Scientist: The target is a cAMP receptor protein from an unclassified Chloroflexota bacterium, possibly just one domain of it. The binder is a nanobody of 121 residues, and both chains are numbered sequentially.
Target: MSVPVDVLRTADLFAGLTNEQIEALAALGERRTFQCGDVIVREKDAGDELYITLSGQVEVSCTGDIGGTTLVLLGAGQGFGEISVLDSGPRSATITCVSASAELLILHGGPLLAYCEREPLTGYRIMYNVARDLAFKLRHRNITLAGGEEGRA
Starting nanobody: QVQLVESGGGLVQAGGSLRLSCTASGYTLSDFRMAWYRQAPGKERELVAAISRSGYTIYADSVKGRFTISRDNTKNTVSLQMDSLKPEDTAVYYCNAFYGFLIDVAAFNFWGQGTQVTVSS

Structure prediction before any mutation:
């Protein structure tokens, strides 16, 4: 099965990578299909996996004191960038398949980071993309906090 | 406040065309992944088309070759050109803007209110 590079190229984590680099990174991972209602990742569980939706839709939610709150609905080319890839912390959210089925690419943090060390140009680009994501969110933090009471920051 | 505003919906006969447009207040859309979703009554919301901040596109199989997503960062807009429309394309179409992948740090995921597209036979 060929890697769906066209879908993966739309993921911000892979911005600036060549098709060959994306193919190499995808080969480190596994593809898995889920059915409607399947819990793919459960909040507070240990894990080091990064998930990218190839097809279908998944819901990212977290459990508040009163009950779950939907954060985002993710489709093809969108992923959940778990900070635990970087620091091995617990999962911050639950991921559930909400379409009839969904296929995801699953990348484990250890192999991903080891690959980035072996291929430092790829590693630089991935870490740059992470840093850019964090910088944007830090810069716009006040907009989220000040105006986002209803917006689910 | 961030608000996405869709326009361009309406009633059109089968075989016709419509162009949807989406703009935002509060953010410059150029850094966002932009997408159009649609939802017909009794059906789940589905992805129609998406465009990355770098311009890469994906389309649902049911619309490939008929629909074109594009963005104009100078006008802070994203558009969906819909050609060869079919009654099956009848739905509420929603604009979506999404930034990044570290959503546990902060989620920048915004939806418009939707615009109705009705394709008569």
């Amino acid at each position: 099965m060929s890697v769906p590079v066209d879908v993966l190229r739309t993921a911000d984590l892979f911005a600036g990578l060549t098709n060959e680099q994306i193919e190499a990174l995808a080969a480190l991972g596994e593809r898995r299909t889920f059915q409607c209602g399947d819990v793919i990742v459960r909040e507070k569980d240990a894990g080091d996996e990064l998930y990218i939706t190839l097809s279908g839709q998944v819901e990212v939610s977290c459990t508040g004191d009163i009950g779950g709150t939907t954060l985002v609905l993710l489709g093809a080319g969108q992923g959940f960038g778990e900070i635990s890839v970087l620091d091995s912390g617990p999962r911050s959210a639950t991921i559930t398949c909400v379409s009839a089925s969904a296929e995801l690419l699953i990348l484990h943090g250890g192999p991903l980071l080891a690959y980035c060390e072996r291929e430092p140009l790829t590693g630089y680009r991935i870490m740059y993309n992470v840093a850019r994501d964090l910088a944007f969110k830090l810069r716009h933090r006040n907009i989220t906090l000040a105006g986002g009471e209803e917006g689910r920051a | 406040q961030v608000q996405l505003v869709e326009s361009g919906g309406g009633l059109v006969q089968a075989g016709g065309s419509l162009r949807l447009s989406c703009t935002a207040s509060g953010y410059t859309l150029s850094d966002f992944r932009m997408a159009w979703y649609r939802q017909a009554p009794g059906k789940e919301r589905e992805l129609v088309a998406a465009i990355s901040r770098s311009g890469y596109t994906i389309y649902a199989d049911s619309v490939k070759g008929r629909f074109t997503i594009s963005r104009d960062n100078t006008k802070n807009t994203v558009s969906l050109q819909m050609d060869s429309l079919k009654p099956e394309d009848t739905a509420v179409y929603y604009c979506n803007a999404f930034y990044g992948f570290l959503i546990d740090v902060a989620a920048f995921n915004f939806w418009g209110q939707g615009t109705q597209v009705t394709v008569s036979s």
Where does the nanobody sit, and how far can we trust the picture?

Colleague: Nobody has measured binding here: the structures and the effects we discuss are all computed by a structure prediction model. In that model, CDR3 does most of the work. Its F98 and I103 rest on target strands around V72, L74 and F80, while Y99, F101, L102, V105 and F108 line up against helix residues such as D133, L134, F136 and K137. CDR2 reaches the target's R9, T10 and D12, and D31 in CDR1 forms a salt bridge with the target's R132. The site is greasy in the middle, with charges of both signs around it.

Scientist: Call the best design so far the working design, and take each substitution as one step from it. First, Y99R in CDR3. What is the net effect on binding?

Colleague: A large net loss in predicted binding, so the working design stays as it is. Y99 packs on the target's D133 and F136. With R99 the model finds no pose it trusts, so there are no new contacts to read. My inference is that a flexible, positively charged chain is a poor stand-in for an aromatic ring here, with the target's R132 nearby.

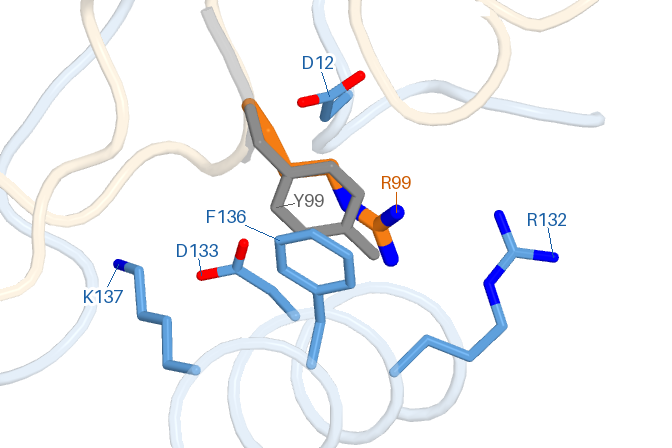
Close-up of Y99R, with the old side chain in gray, the new one in orange and the target's D12, R132, D133, F136 and K137 in blue. Each close-up shows one of several predicted models, with close polar atoms joined by dashes; the text goes by what most predictions agree on, which may be fewer bonds.

Scientist: Next, L102V, also in CDR3. Is it likely to make the binder stickier toward the target?

Colleague: No, it is predicted to be less sticky, and the working design is kept. L102 packs on the target's I83, D133 and L134, and its backbone hydrogen-bonds to D133 and K137. V102 packs only on K137, and its backbone bonds to E82 instead. Valine is just as greasy but smaller, so it probably fills this spot less well.

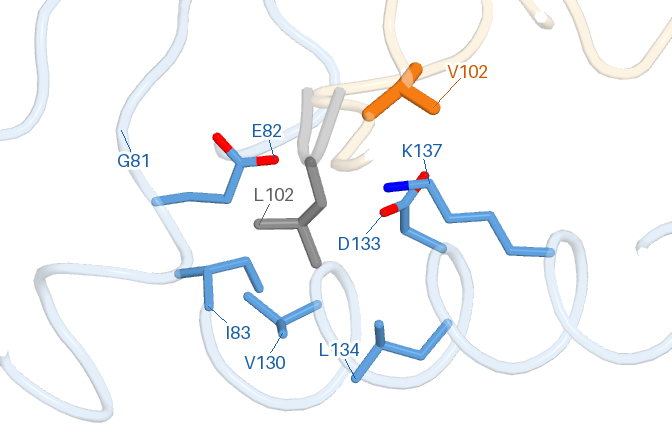
Close-up of L102V with the target's G81, E82, I83, V130, D133, L134 and K137.

Scientist: Back to position 99, with Y99V this time. Would the binder become a poorer one?

Colleague: Yes, a poorer one by the prediction, and the substitution is dropped. V99 still packs on the target's F136 but loses D133. Nearby, the salt bridge between the binder's D31 and the target's R132 also disappears. A small side chain without a ring likely covers too little of this surface.

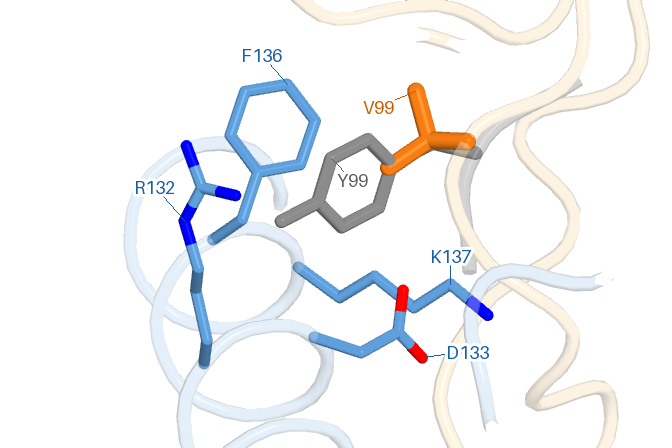
Close-up of Y99V with the target's R132, D133, F136 and K137.

Scientist: F101L, then, which trades one large greasy residue in CDR3 for another. Does it help or hurt?

Colleague: It hurts, according to the model, so F101 stays. The contacts explain little of that. L101 packs on the same target residues as F101 did, namely D12, L13, N129, V130 and D133, and keeps its backbone hydrogen bond to D133. Around it, G100 loses its backbone bond to D12 and L102 loses its packing on D133. The missing aromatic ring may matter, but that is a guess.

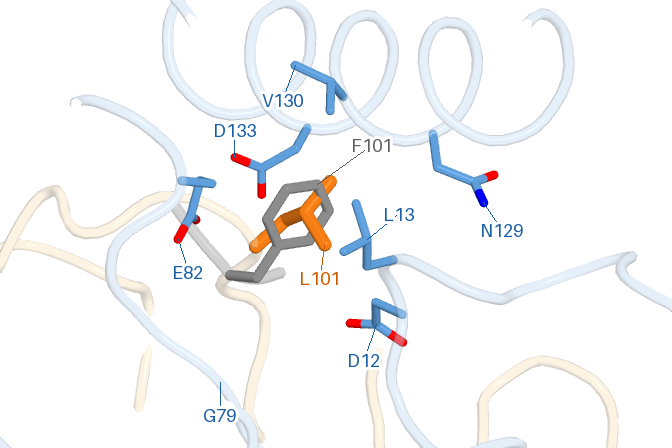
Close-up of F101L with the target's D12, L13, G79, E82, N129, V130 and D133.

Scientist: D104 sits close to the target's E82, and both are negative. Which direction does affinity move with D104G?

Colleague: Downward, in the prediction, and the working design is unchanged. D104 does have that unfavorable neighbor, but it also packs on the target's I83 and S92 and hydrogen-bonds to S92. G104 has no side chain to do any of this and makes only marginal contact. The lost bond to S92 probably costs more than the relief from E82 gives back.

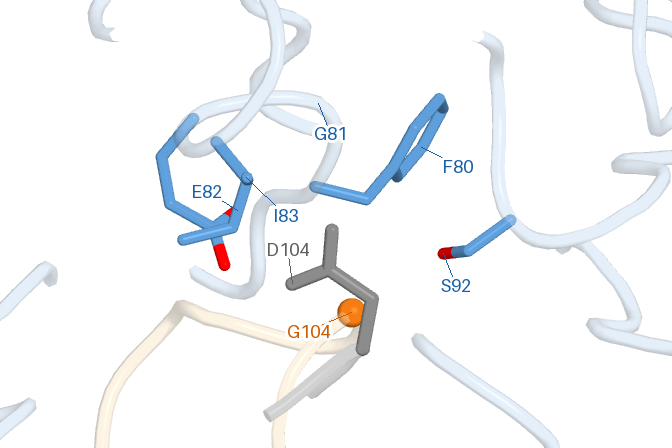
Close-up of D104G with the target's F80, G81, E82, I83 and S92.

Scientist: Over to CDR2 for Y56N. Does it weaken or strengthen the grip on the target?

Colleague: The grip is predicted to weaken, so Y56 remains. Y56 packs on the target's R9 and hydrogen-bonds to it, and N56 is modelled doing both as well. The difference, then, is not in the kind of contact. Asparagine is smaller and lacks the ring, which presumably makes its packing against R9 less extensive.

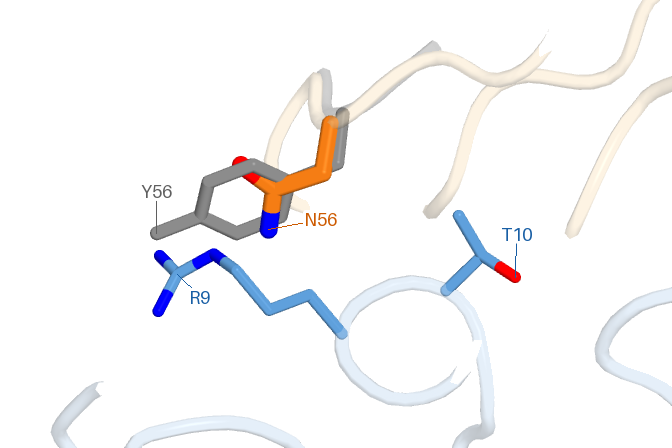
Close-up of Y56N with the target's R9 and T10.

Scientist: Position 99 again, now Y99L, which is larger than valine and uncharged. What is the net effect?

Colleague: A net loss in predicted binding, and Y99 is retained. L99 packs on the target's F136 and K137 but no longer on D133. The backbone hydrogen bonds from F101 and L102 to D133 go too. Greasy bulk alone does not seem to replace the tyrosine ring.

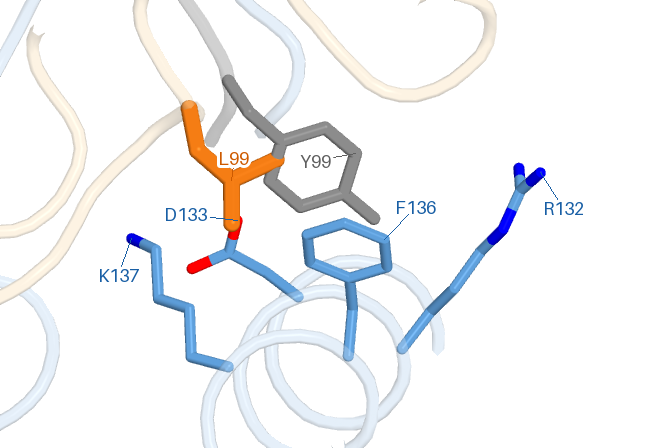
Close-up of Y99L with the target's R132, D133, F136 and K137.

Scientist: D104K would put a positive charge beside the target's E82. Is the binder likely to be stickier for it?

Colleague: No, less sticky, the model says, and D104 is kept. K104 does pack on E82 and S92, so the charges now suit each other. It loses the hydrogen bond to S92 and the packing on I83, though. Taken with D104G, this suggests that the bond to S92 is worth more than fixing the charge near E82.

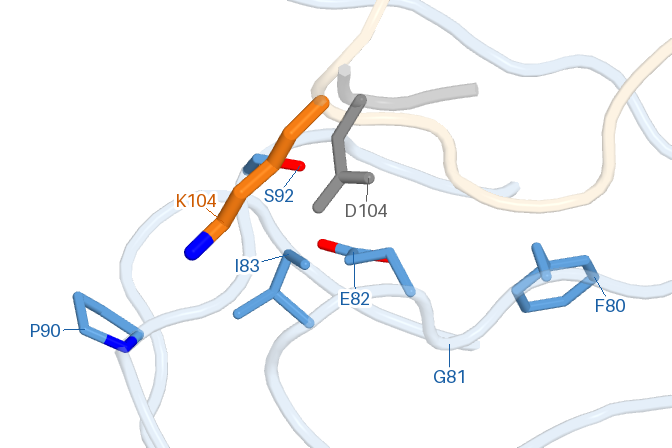
Close-up of D104K with the target's F80, G81, E82, I83, P90 and S92.

Scientist: Suppose G100H were present, at the small residue between Y99 and F101. Would that make a poorer binder?

Colleague: Yes, a much poorer one, as predicted, so the glycine stays. G100 offers the target only a backbone hydrogen bond, to D12. With H100 the model has no pose it can stand behind, so nothing can be said about new contacts. The likely trouble is size: a bulky ring in a spot that held no side chain.

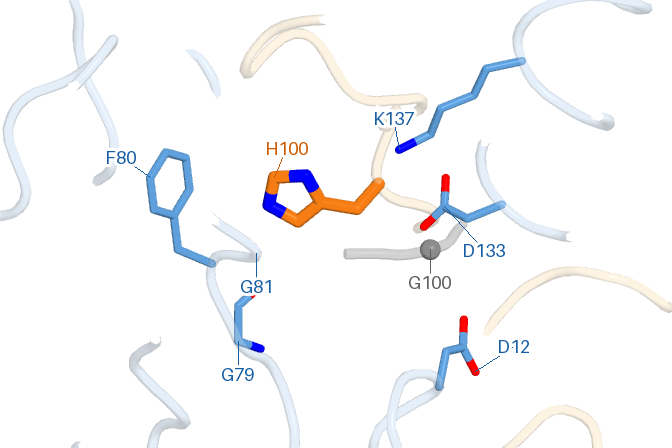
Close-up of G100H, with the variant laid onto the earlier design's pose, and the target's D12, G79, F80, G81, D133 and K137.

Scientist: Y56S takes position 56 smaller still. Does it help or hurt?

Colleague: It hurts, by the model's reckoning, and the working design stands. S56 is left with only slight contact with the target's R9 and T10, and the whole pose shifts. F101 loses its packing on D12 and N129 along the way. As with asparagine, the simplest reading is that R9 wants a large ring against it.

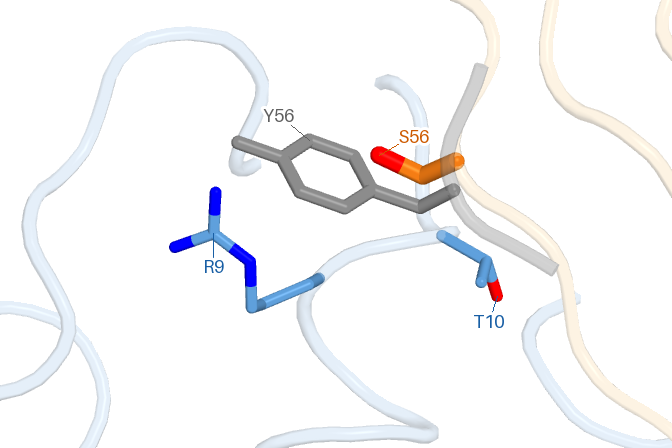
Close-up of Y56S with the target's R9 and T10.

Scientist: Two residues along in CDR2 is S54, which has no steady contact with the target. Which way does affinity go with S54E?

Colleague: Upward, in the prediction, and S54E becomes part of the working design. E54 packs on the target's A15, and its side chain hydrogen-bonds to the backbone of G16. There is a price: Y56 loses its hydrogen bond to R9, though not its packing, and F98 loses V72. A longer, polar side chain probably pays here because it reaches a loop that serine leaves alone.

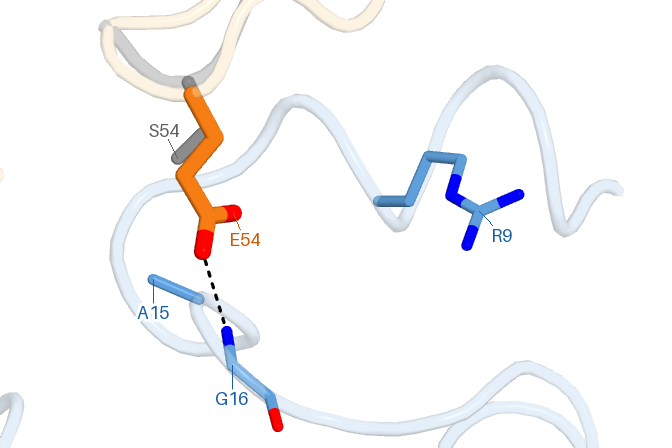
Close-up of S54E with the target's R9, A15 and G16.

Scientist: So E54 is now in the background. On top of it, does I103T in CDR3 weaken or strengthen the grip?

Colleague: It is expected to weaken it, so I103 stays. In this design I103 packs on the target's L74 and F80. T103 loses both and makes only faint contact near E82 and S92. Threonine is more polar, which likely suits this greasy pocket poorly. L102 also trades its backbone bonds to D133 and K137 for one to E82.

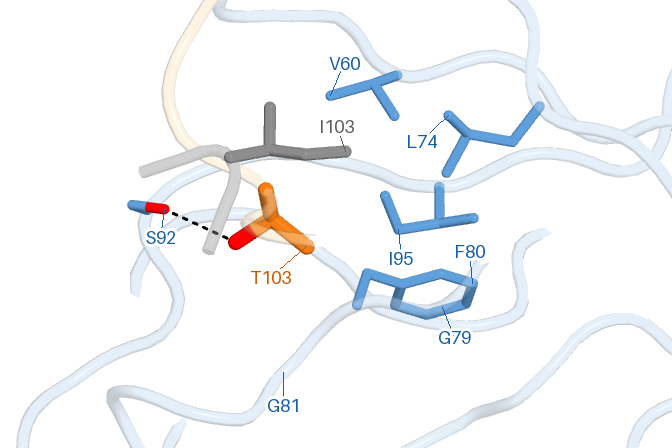
Close-up of I103T with the target's V60, L74, G79, F80, G81, S92 and I95.

Scientist: L102V lost out earlier, but the background has changed. What is its net effect now?

Colleague: Again a net loss in predicted binding, and L102 is kept. Here the leucine packs on the target's E82, D133 and L134, with backbone bonds to D133 and K137. V102 is left with weak contact near G79, E82 and K137, and V105 beside it lets go of I83 and L134. The smaller side chain looks like the problem in both backgrounds.

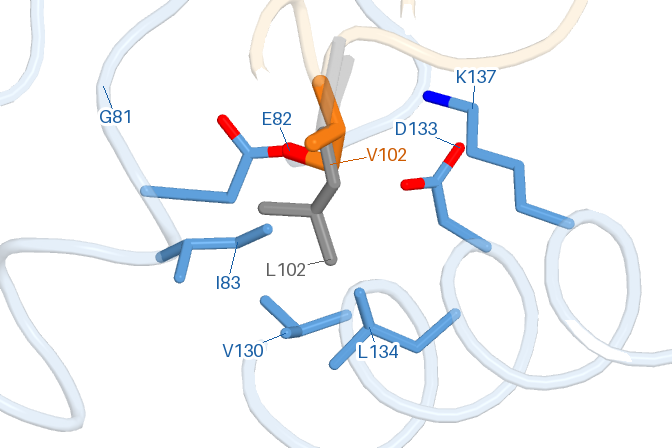
Close-up of L102V in the newer working design, with the target's G81, E82, I83, V130, D133, L134 and K137.

Scientist: Y99R deserves the same second look. Is it likely to be stickier with E54 in place?

Colleague: No, less sticky by the prediction, so the tyrosine remains. This time there is a pose to read. R99 packs on the target's F136 but not on D133, and D31 gives up its salt bridge with R132. An arginine close to that target arginine is probably unwelcome.

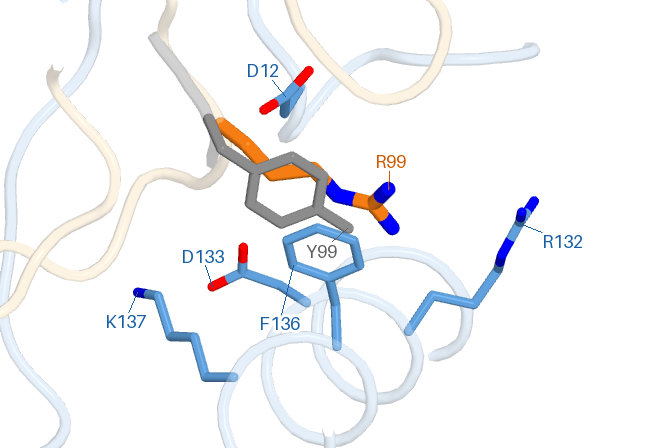
Close-up of Y99R in the design carrying E54, with the target's D12, R132, D133, F136 and K137.

Scientist: N109S, near the end of CDR3, where the asparagine packs on the target's V72. Would it make a poorer binder?

Colleague: No, a better one, as modelled, and S109 joins E54 in the working design. The reason is only partly visible, because S109 itself hardly contacts V72. Elsewhere, F98 packs on V72 again but leaves Q78, D104 packs on S92, and the backbone of L47 bonds to Q57. Perhaps the smaller serine leaves V72 free for F98.

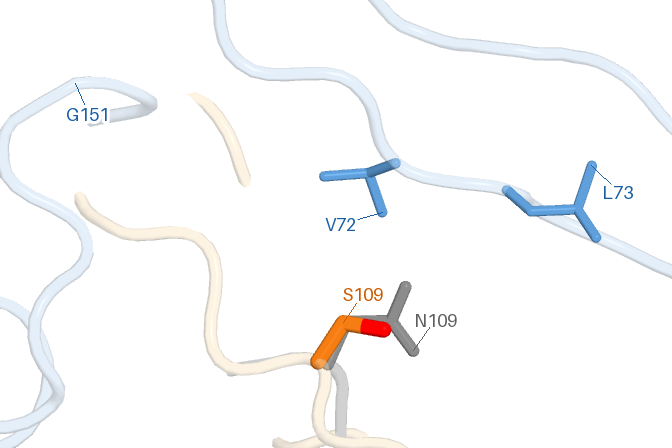
Close-up of N109S with the target's V72, L73 and G151.

Scientist: And Y99R once more, now with both E54 and S109 present. Does it help or hurt?

Colleague: It hurts, and the predicted drop is large, so Y99 stays. R99 keeps F136, loses D133 and sits near the target's R132, with like charges facing each other. The pose shifts, and D31 loses its salt bridge with R132. R53 gains one with the target's D12, but that evidently does not make up for the rest.

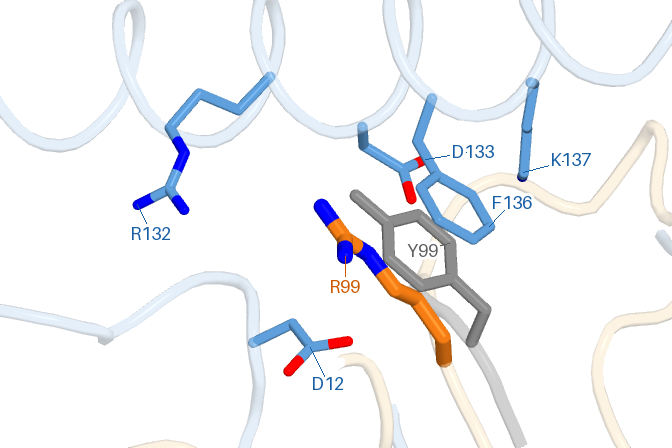
Close-up of Y99R in the design carrying E54 and S109, with the target's D12, R132, D133, F136 and K137.

Scientist: Which design comes out on top, then?

Colleague: The one with S54E and N109S together, predicted to be far better than the starting nanobody, with an interface the model is confident about.
Final nanobody: QVQLVESGGGLVQAGGSLRLSCTASGYTLSDFRMAWYRQAPGKERELVAAISREGYTIYADSVKGRFTISRDNTKNTVSLQMDSLKPEDTAVYYCNAFYGFLIDVAAFSFWGQGTQVTVSS

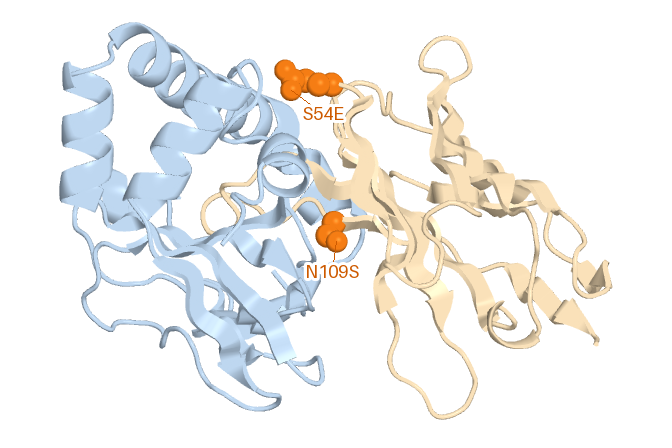
The whole final complex, with the target in pale blue, the binder in pale orange and the side chains that differ from the start as orange spheres.

Scientist: What does this target want from a binder?

Colleague: The predictions favor a greasy, well-filled CDR3 with a few polar contacts at its edges. At 99 they favor tyrosine against the target's D133 and F136: valine, leucine and arginine all fall short, and arginine also brings a positive charge toward R132. At 102 leucine is preferred to the smaller valine, in two backgrounds. At 103 isoleucine suits the pocket by L74 and F80, and polar threonine does not. F101 is better left as phenylalanine than changed to leucine, though the contacts don't show why.

Position 100 is best kept as glycine, given how badly histidine fares. D104 earns its place through S92, despite E82 nearby, and neither glycine nor lysine replaces it. In CDR2, a large ring at 56 suits R9, while glutamate at 54 reaches A15 and G16. Serine at 109 is favored over asparagine, for reasons that remain uncertain.

So the things to avoid are shrinking the greasy residues, adding positive charge near R132, and putting bulk at 100. Other contacts, such as D31 with R132 or F108 with F136, look useful in the model, but no substitution tests them directly. Whether any of these nanobodies really binds is still unknown.